# A minibinder against ApaG, one mutation at a time

The binder covers a stretch of β-sheet on the bacterial protein ApaG, where exposed aromatic and aliphatic side chains lie among charged residues and neighboring loops. Every structure and every effect on binding described here is computed, and none has been measured.

Target sequence: MPSSRAVTRGVVVEVESAFSEAHSEPAQGNWFFLYTIRITNEGDEPVQLISRHWIITDGSGGEEEVRGPGVVGKQPVLSPGESFEYTSGCPLTTTVGSMRGTYQMITSEGESFEAQVAPFTLSLPYALN

Starting binder, 82 residues: RSRLRGLVRFLKSEVEAVEPNDEAIDDAFEKLLDAADKSQEAFNEAADELAEVLNAINPRLLKIKQSYWKKDDDGNWVHDFY

This is the structural model for those sequences.
Amino acid sequence: MPSSRAVTRGVVVEVESAFSEAHSEPAQGNWFFLYTIRITNEGDEPVQLISRHWIITDGSGGEEEVRGPGVVGKQPVLSPGESFEYTSGCPLTTTVGSMRGTYQMITSEGESFEAQVAPFTLSLPYALN
Amino acid sequence: RSRLRGLVRFLKSEVEAVEPNDEAIDDAFEKLLDAADKSQEAFNEAADELAEVLNAINPRLLKIKQSYWKKDDDGNWVHDFY
């Protein structure tokens, strides 16, 4: 079961997130979360991922916006039926937060649209007292 | 900012998946982790050293680093993760 799923003009964005103890420093209040995103073009024309826009919310209510070209150094072109999958990470200074955003996609005819990334939670797998 | 340390550790994990157990790589990552809480200049120097070490061992490793860290117009290494 994915942590989140959204469909925009046939572009399916599915996210699985998980806490990573290995990349975290709990004693210093640094909590690192991995997320794996699979982007599938279920539409009938090729699309290319051009850029990303993230809104990141931490457990204290703080927000951060991130914009950048591509994902993990790539701007994949997805033919109908193709998927692209990548893993990255998000550091928080709280034990819980969330991410949401968009990918700017461009069709073979040059039309631009924003594929939605539905909000997904970043949280520890256990409760802290 | 100490949040950079998690990103550096993640990059190290990606590199180790290709080239495990290399002392020069480990040493270069330790320097980068130490620099993560210091100045941009210290971070740039450590990141340049890491790039040299990775390229000398296997240019594919340098490509991995470049997927997550880029130089801006001022020549500073900035992450391109999330």
């Amino acid at each position: 079961m994915p942590s989140s799923r959204a469909v925009t003009r046939g572009v399916v964005v599915e996210v699985e997130s998980a806490f990573s103890e290995a990349h975290s420093e709990p004693a210093q209040g640094n909590w690192f979360f991995l997320y794996t995103i699979r982007i599938t073009n279920e539409g009938d024309e090729p699309v290319q991922l051009i850029s990303r826009h993230w809104i990141i919310t931490d457990g204290s209510g703080g927000e951060e916006e991130v914009r950048g070209p591509g994902v993990v150094g790539k701007q994949p072109v997805l033919s109908p039926g193709e998927s692209f999958e990548y893993t990255s990470g998000c550091p928080l200074t709280t034990t819980v937060g969330s991410m949401r955003g968009t990918y700017q996609m461009i069709t073979s005819e040059g039309e631009s649209f924003e594929a939605q990334v539905a909000p997904f939670t970043l949280s520890l797998p256990y409760a802290l007292n | 900012r100490s949040r950079l340390r998690g990103l550096v550790r993640f990059l190290k994990s990606e590199v180790e998946a290709v080239e495990p157990n290399d002392e020069a790589i480990d040493d270069a990552f330790e320097k980068l982790l130490d620099a993560a809480d210091k100045s941009q200049e210290a971070f740039n120097e450590a990141a340049d050293e890491l790039a040299e070490v990775l390229n000398a061992i296997n240019p594919r490793l340098l490509k991995i680093k470049q997927s997550y860290w880029k130089k801006d117009d001022d020549g500073n290494w900035v992450h391109d993760f999330y």

The binder's first helix lays Leu7 and Phe10 on a patch formed by the target's Phe32, Leu34 and Pro91, while its polar side chains reach target His23, Glu25, Asn30 and Glu64. Binder Ser67 and Tyr68, in the fourth helix, meet the target loop carrying Val72 and Gly73. The binder's C-terminal tail lies by target Arg52, Ile56 and Val66.

Each step makes a mutation in the incumbent, the best design so far, and is judged against it.

## Step 1: L7H

Binder Leu7, in the first helix, rests against target Phe32 and Pro91. With histidine there, the design ranks worse. His7 reaches the same partners, but its helix neighbors lose packing against target Glu25, Thr87 and Thr93. A polar ring probably suits this greasy spot less well and nudges the helix.

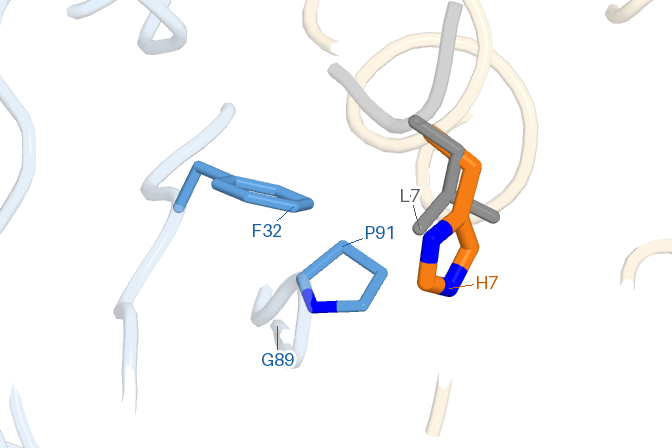
L7H, with the old side chain in gray, the new one in orange, and target Phe32, Gly89 and Pro91 in blue. Here and below, any dashes link polar atoms that lie close in one sampled model; a bond that most other predictions lack is treated as absent in the text.

## Step 2: K70T

Lys70, on a binder strand, only grazes target Pro69. Replacing it with threonine brings a predicted loss. Thr70 makes no lasting contact with the target, and binder Phe10 slips off target Thr87. The local contacts offer no clear explanation.

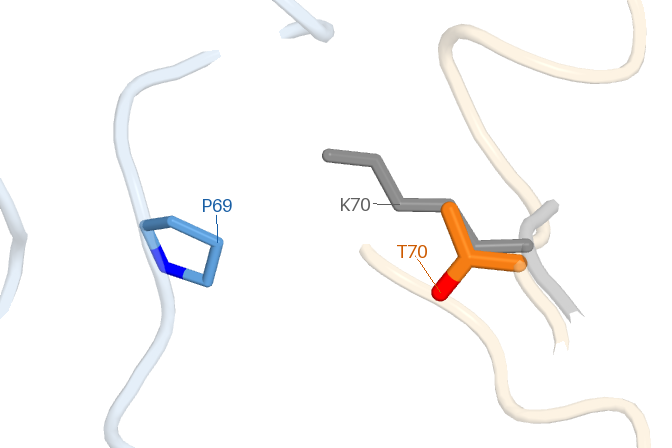
K70T beside target Pro69.

## Step 3: D80E

Asp80, in the binder's tail, forms a salt bridge with target Arg52. Glutamate, which keeps the charge and adds a methylene, is strongly disfavored by the calculation. The binder can no longer be placed reliably on the target, so there are no new contacts to interpret. The salt bridge may depend on reach as well as charge.

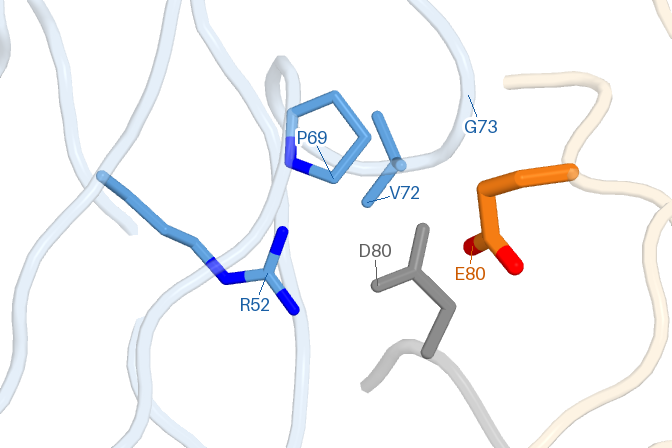
D80E laid onto the earlier design's pose, near target Arg52, Pro69, Val72 and Gly73.

## Step 4: L7F

Phenylalanine puts a larger hydrophobic group where binder Leu7 meets target Phe32 and Pro91. This variant is expected to be a weaker binder. The ring keeps those partners, but binder Arg3 loses touch with target Thr93, and binder Tyr82 with target Tyr35. Making room for the extra bulk seems to cost packing elsewhere.

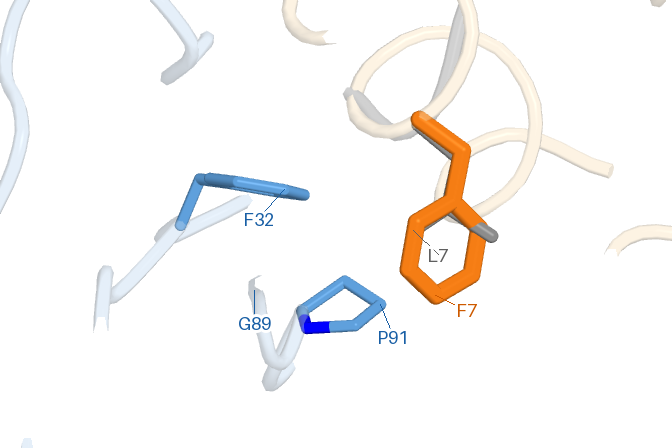
L7F with target Phe32, Gly89 and Pro91.

## Step 5: R3T

Near the start of the first helix, binder Arg3 forms a salt bridge with target Glu64 and lies along Pro91 and Thr93. The threonine variant ranks far worse, and its position on the target is uncertain. A short, neutral side chain presumably replaces neither arginine's charge nor the packing of its long stem.

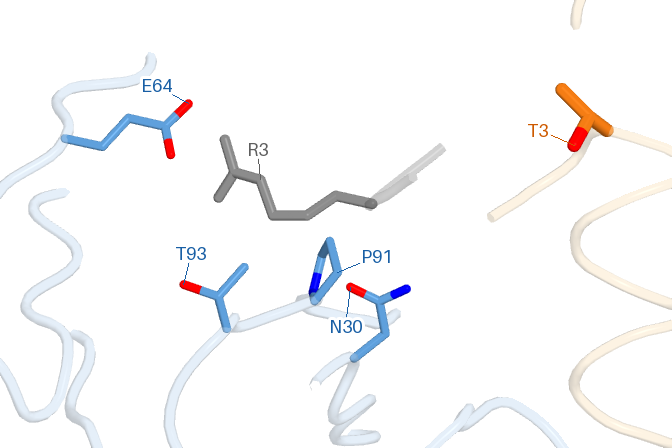
R3T superimposed on the earlier pose, with target Asn30, Glu64, Pro91 and Thr93.

## Step 6: Y82N

The binder's last residue, Tyr82, sits against target Tyr35, Ile56, Val66 and Pro91, and its backbone hydrogen-bonds to Arg52. Exchanging it for the small, polar asparagine gives a predicted gain, and Y82N becomes the incumbent.

The tail rearranges. The backbone of Asn82 hydrogen-bonds to target Trp54 and Tyr86, while its side chain touches target Val72 and hydrogen-bonds to that residue's backbone. Binder Phe81 takes over the packing on target Ile56 and Val66, and binder Ser67 gains contact with Val72. The benefit probably comes from adding a polar anchor while a neighbor covers much of the surface that tyrosine vacates.

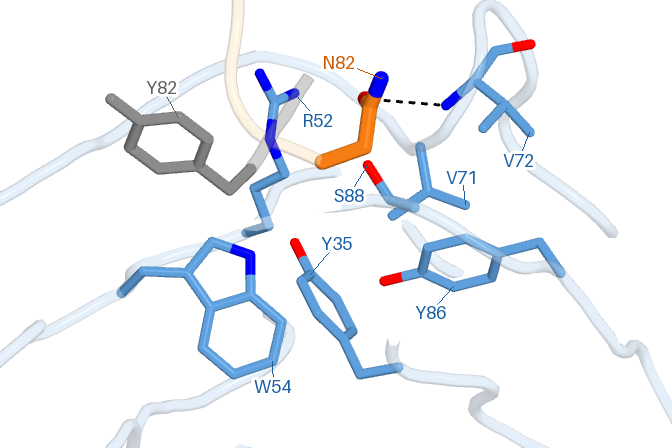
Y82N among target residues including Trp54, Val71, Val72 and Tyr86.

## Step 7: F81R

Binder Phe81 now covers target Ile56, Val66, Cys90 and Pro91, with a hydrogen bond from its backbone to Arg52. Arginine in its place is favored by the calculation, making Y82N/F81R the incumbent.

Arg81 keeps the backbone bond and the contact with Val66, gives up the other packing, and forms a salt bridge with target Glu64. Arginine likely suits this border between nonpolar and acidic surface because its stem can lie on the valine while its tip reaches the carboxylate.

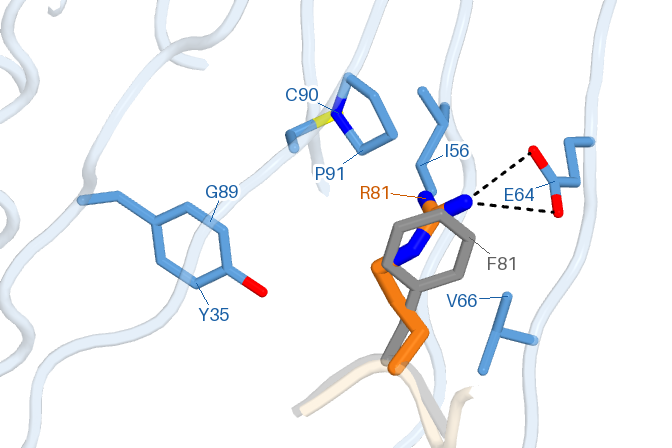
F81R with target residues including Ile56, Glu64, Val66, Cys90 and Pro91.

## Step 8: S13D

Ser13, in the binder's first helix, hydrogen-bonds to target His23. Mutation to aspartate produces a large predicted loss, and no dependable bound arrangement emerges. Aspartate is bigger, charged and normally unable to donate a hydrogen bond through its side chain, any of which could spoil the pairing.

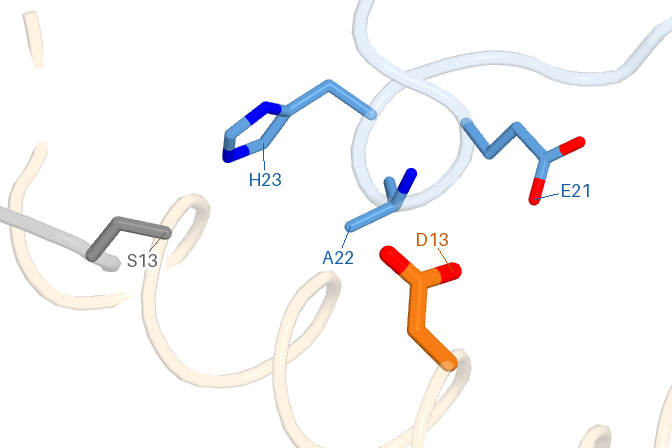
S13D placed on the earlier pose, beside target Glu21, Ala22 and His23.

## Step 9: N82Y

In the incumbent, Asn82 hydrogen-bonds to target Trp54, Tyr86 and Val72, and nestles against Val71 and Val72. Restoring the original tyrosine, now next to Arg81, ranks far worse. The complex is too uncertain for its contacts to be read. Tyrosine probably cannot reproduce asparagine's anchor, and returning to its old site could crowd binder Arg81.

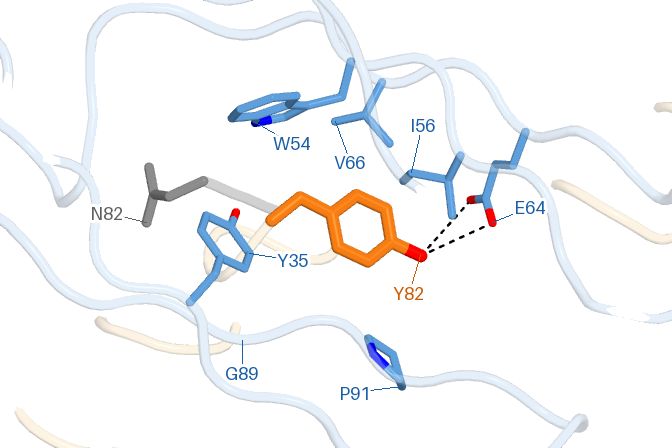
N82Y with target residues including Tyr35, Trp54, Ile56, Glu64 and Val66.

## Step 10: N82M

Methionine offers a flexible, nonpolar chain where the amide of binder Asn82 bonds to the backbone of target Val72. The calculation strongly disfavors it and settles on no trustworthy placement. Methionine's side chain cannot donate a hydrogen bond, which may leave the tail unanchored.

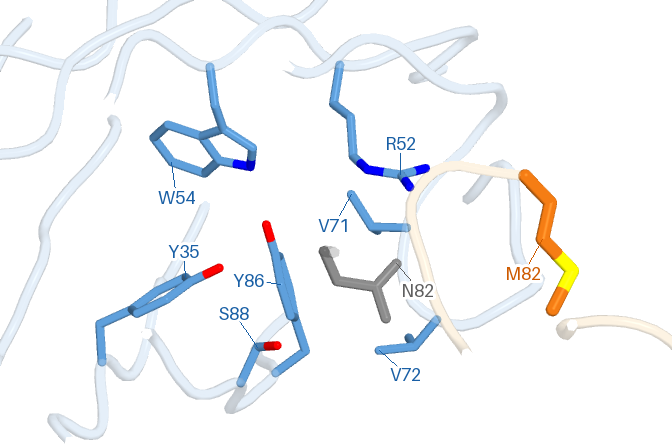
N82M overlaid on the earlier pose, near target Trp54, Val71, Val72 and Tyr86.

## Step 11: N82H

Histidine keeps a hydrogen-bonding side chain where binder Asn82 meets target Val71 and Val72. The result is expected to be a much weaker binder, with no well-defined docking. Polarity alone appears insufficient, perhaps because the ring is bulkier than an amide and presents its nitrogens differently.

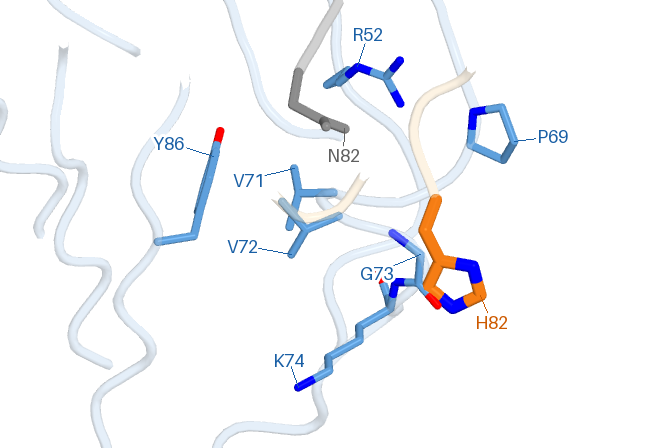
N82H set on the earlier pose, near target Arg52, Val71, Val72, Gly73 and Tyr86.

## Step 12: F10Y

Binder Phe10 projects from the first helix into a site lined by target His23, Phe32, Leu34, Thr87 and Ser88. Adding a hydroxyl to make tyrosine causes a large predicted loss and leaves the binding mode unresolved. The site plausibly lacks either room or a hydrogen-bond partner for the added group.

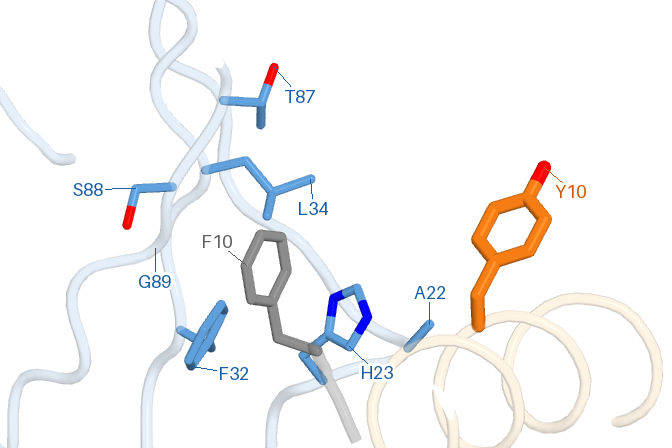
F10Y laid onto the earlier pose, among target His23, Phe32, Leu34, Thr87 and Ser88.

## Step 13: F10W

Tryptophan enlarges the ring that binder Phe10 presses against target Phe32, Leu34 and their neighbors. This design ranks far worse, and its geometry on the target is unreliable. Together with the tyrosine result, this suggests that phenylalanine already fills the available space.

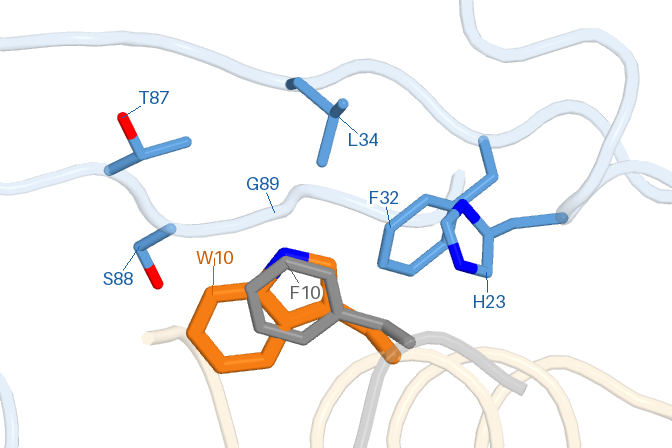
F10W with target His23, Phe32, Leu34, Thr87, Ser88 and Gly89.

## Step 14: N82Q

Glutamine retains the amide of binder Asn82, which lies against target Val71 and Val72, but carries it one methylene farther out. The mutation is heavily disfavored by the calculation.

Gln82 preserves the hydrogen bonds to target Trp54, Tyr86 and Val72 and still touches Val72, losing only the contact with Val71. The longer chain may fit less snugly, though so small a change in contacts does not explain the size of the drop.

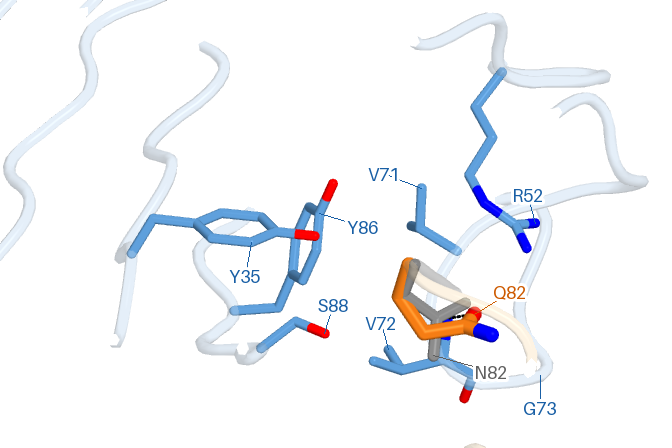
N82Q with target residues including Val71, Val72, Gly73 and Tyr86.

## Step 15: L7V

Valine shortens the side chain with which binder Leu7 reaches target Phe32 and Pro91. The predicted loss is large. Val7 scarcely reaches either partner, and binder Phe10 loses contact with target Thr87. Valine seems too short, and its β-branching is also less comfortable in a helix. With histidine and phenylalanine also ranking worse, the site appears to select for leucine's shape as well as its hydrophobicity.

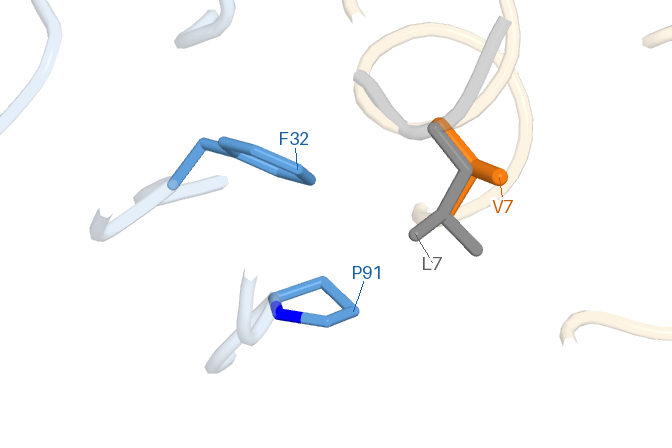
L7V beside target Phe32 and Pro91.

## Step 16: R5I

Binder Arg5, in the first helix, lies against target Glu25 and forms a salt bridge with it. With isoleucine instead, the design is expected to be a far weaker binder, and the calculation cannot place it with confidence. Binder Arg9 also pairs with Glu25 in the incumbent, but apparently cannot make up for the missing arginine.

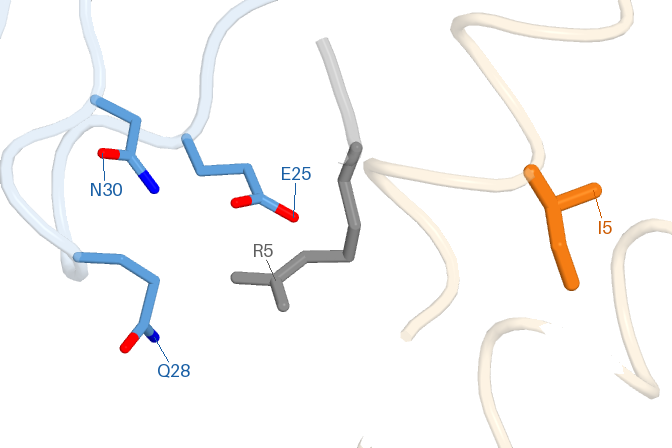
R5I superimposed on the earlier pose, with target Glu25, Gln28 and Asn30.

## Step 17: N82I

Isoleucine brings a branched hydrocarbon to the spot where binder Asn82 contacts target Val71 and Val72. It ranks far worse, without a convincing bound structure. Although the neighboring valines are nonpolar, the substitutions at this position together suggest a need for a compact amide that can bond to the loop's backbone.

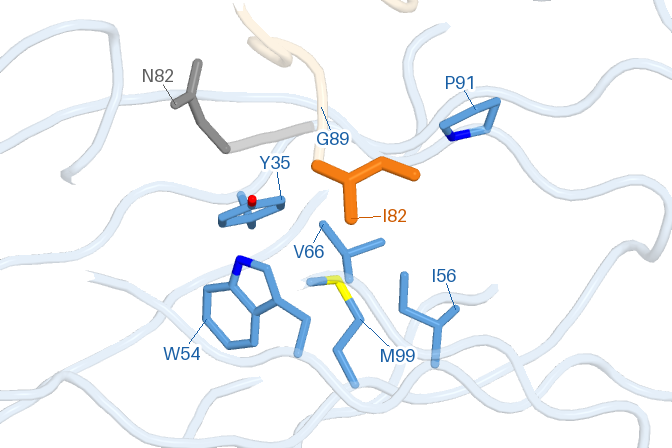
N82I with target residues including Tyr35, Trp54, Ile56, Val66 and Pro91.

## The best design and what ApaG asks of a binder

The best design carries Y82N/F81R. It ranks far better than the starting binder, and its interface is predicted with confidence.

Final sequence: RSRLRGLVRFLKSEVEAVEPNDEAIDDAFEKLLDAADKSQEAFNEAADELAEVLNAINPRLLKIKQSYWKKDDDGNWVHDRN

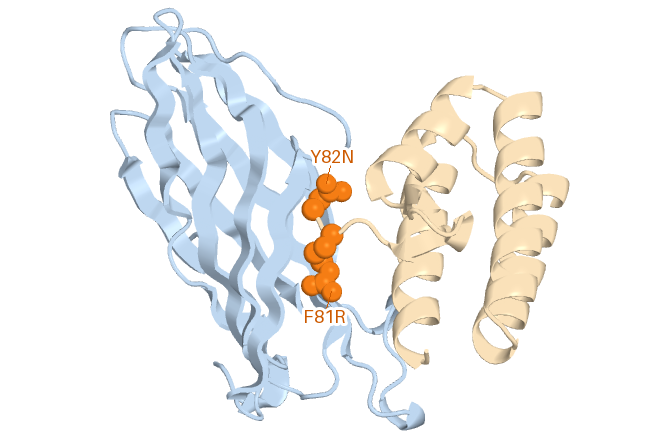
The whole final complex, with the target in pale blue, the binder in pale orange, and the mutated Arg81 and Asn82 side chains as orange spheres.

On the binder's first helix, the predictions favor closely sized hydrophobic side chains: leucine at position 7 against target Phe32 and Pro91, and phenylalanine at 10 in the site by Phe32 and Leu34. Around these, they favor a small hydroxyl at 13 for target His23, arginine at 5 alongside Arg9 for target Glu25, and arginine at 3. In the final design Arg3 lies on target Pro91 and Thr93 without its original salt bridge. Binder Ser2, Ser67 and Tyr68 also contact the target but, like Arg9, are untested.

In the tail, the predictions favor precise polar contacts over aromatic bulk: aspartate at 80 for target Arg52, arginine at 81 for target Glu64 and Val66, and asparagine at 82 against the target's Val71 and Val72. The predicted benefit of Arg81 is established only with Asn82 already present.

The calculation disfavors enlarging binder Phe10, changing the size or polarity of Leu7, putting an acid at 13, trading Arg3 or Arg5 for short branched residues and, for unclear reasons, threonine at 70. Even conservative changes deserve caution on this surface, since a single extra methylene at binder position 80 or 82 brings a large predicted loss.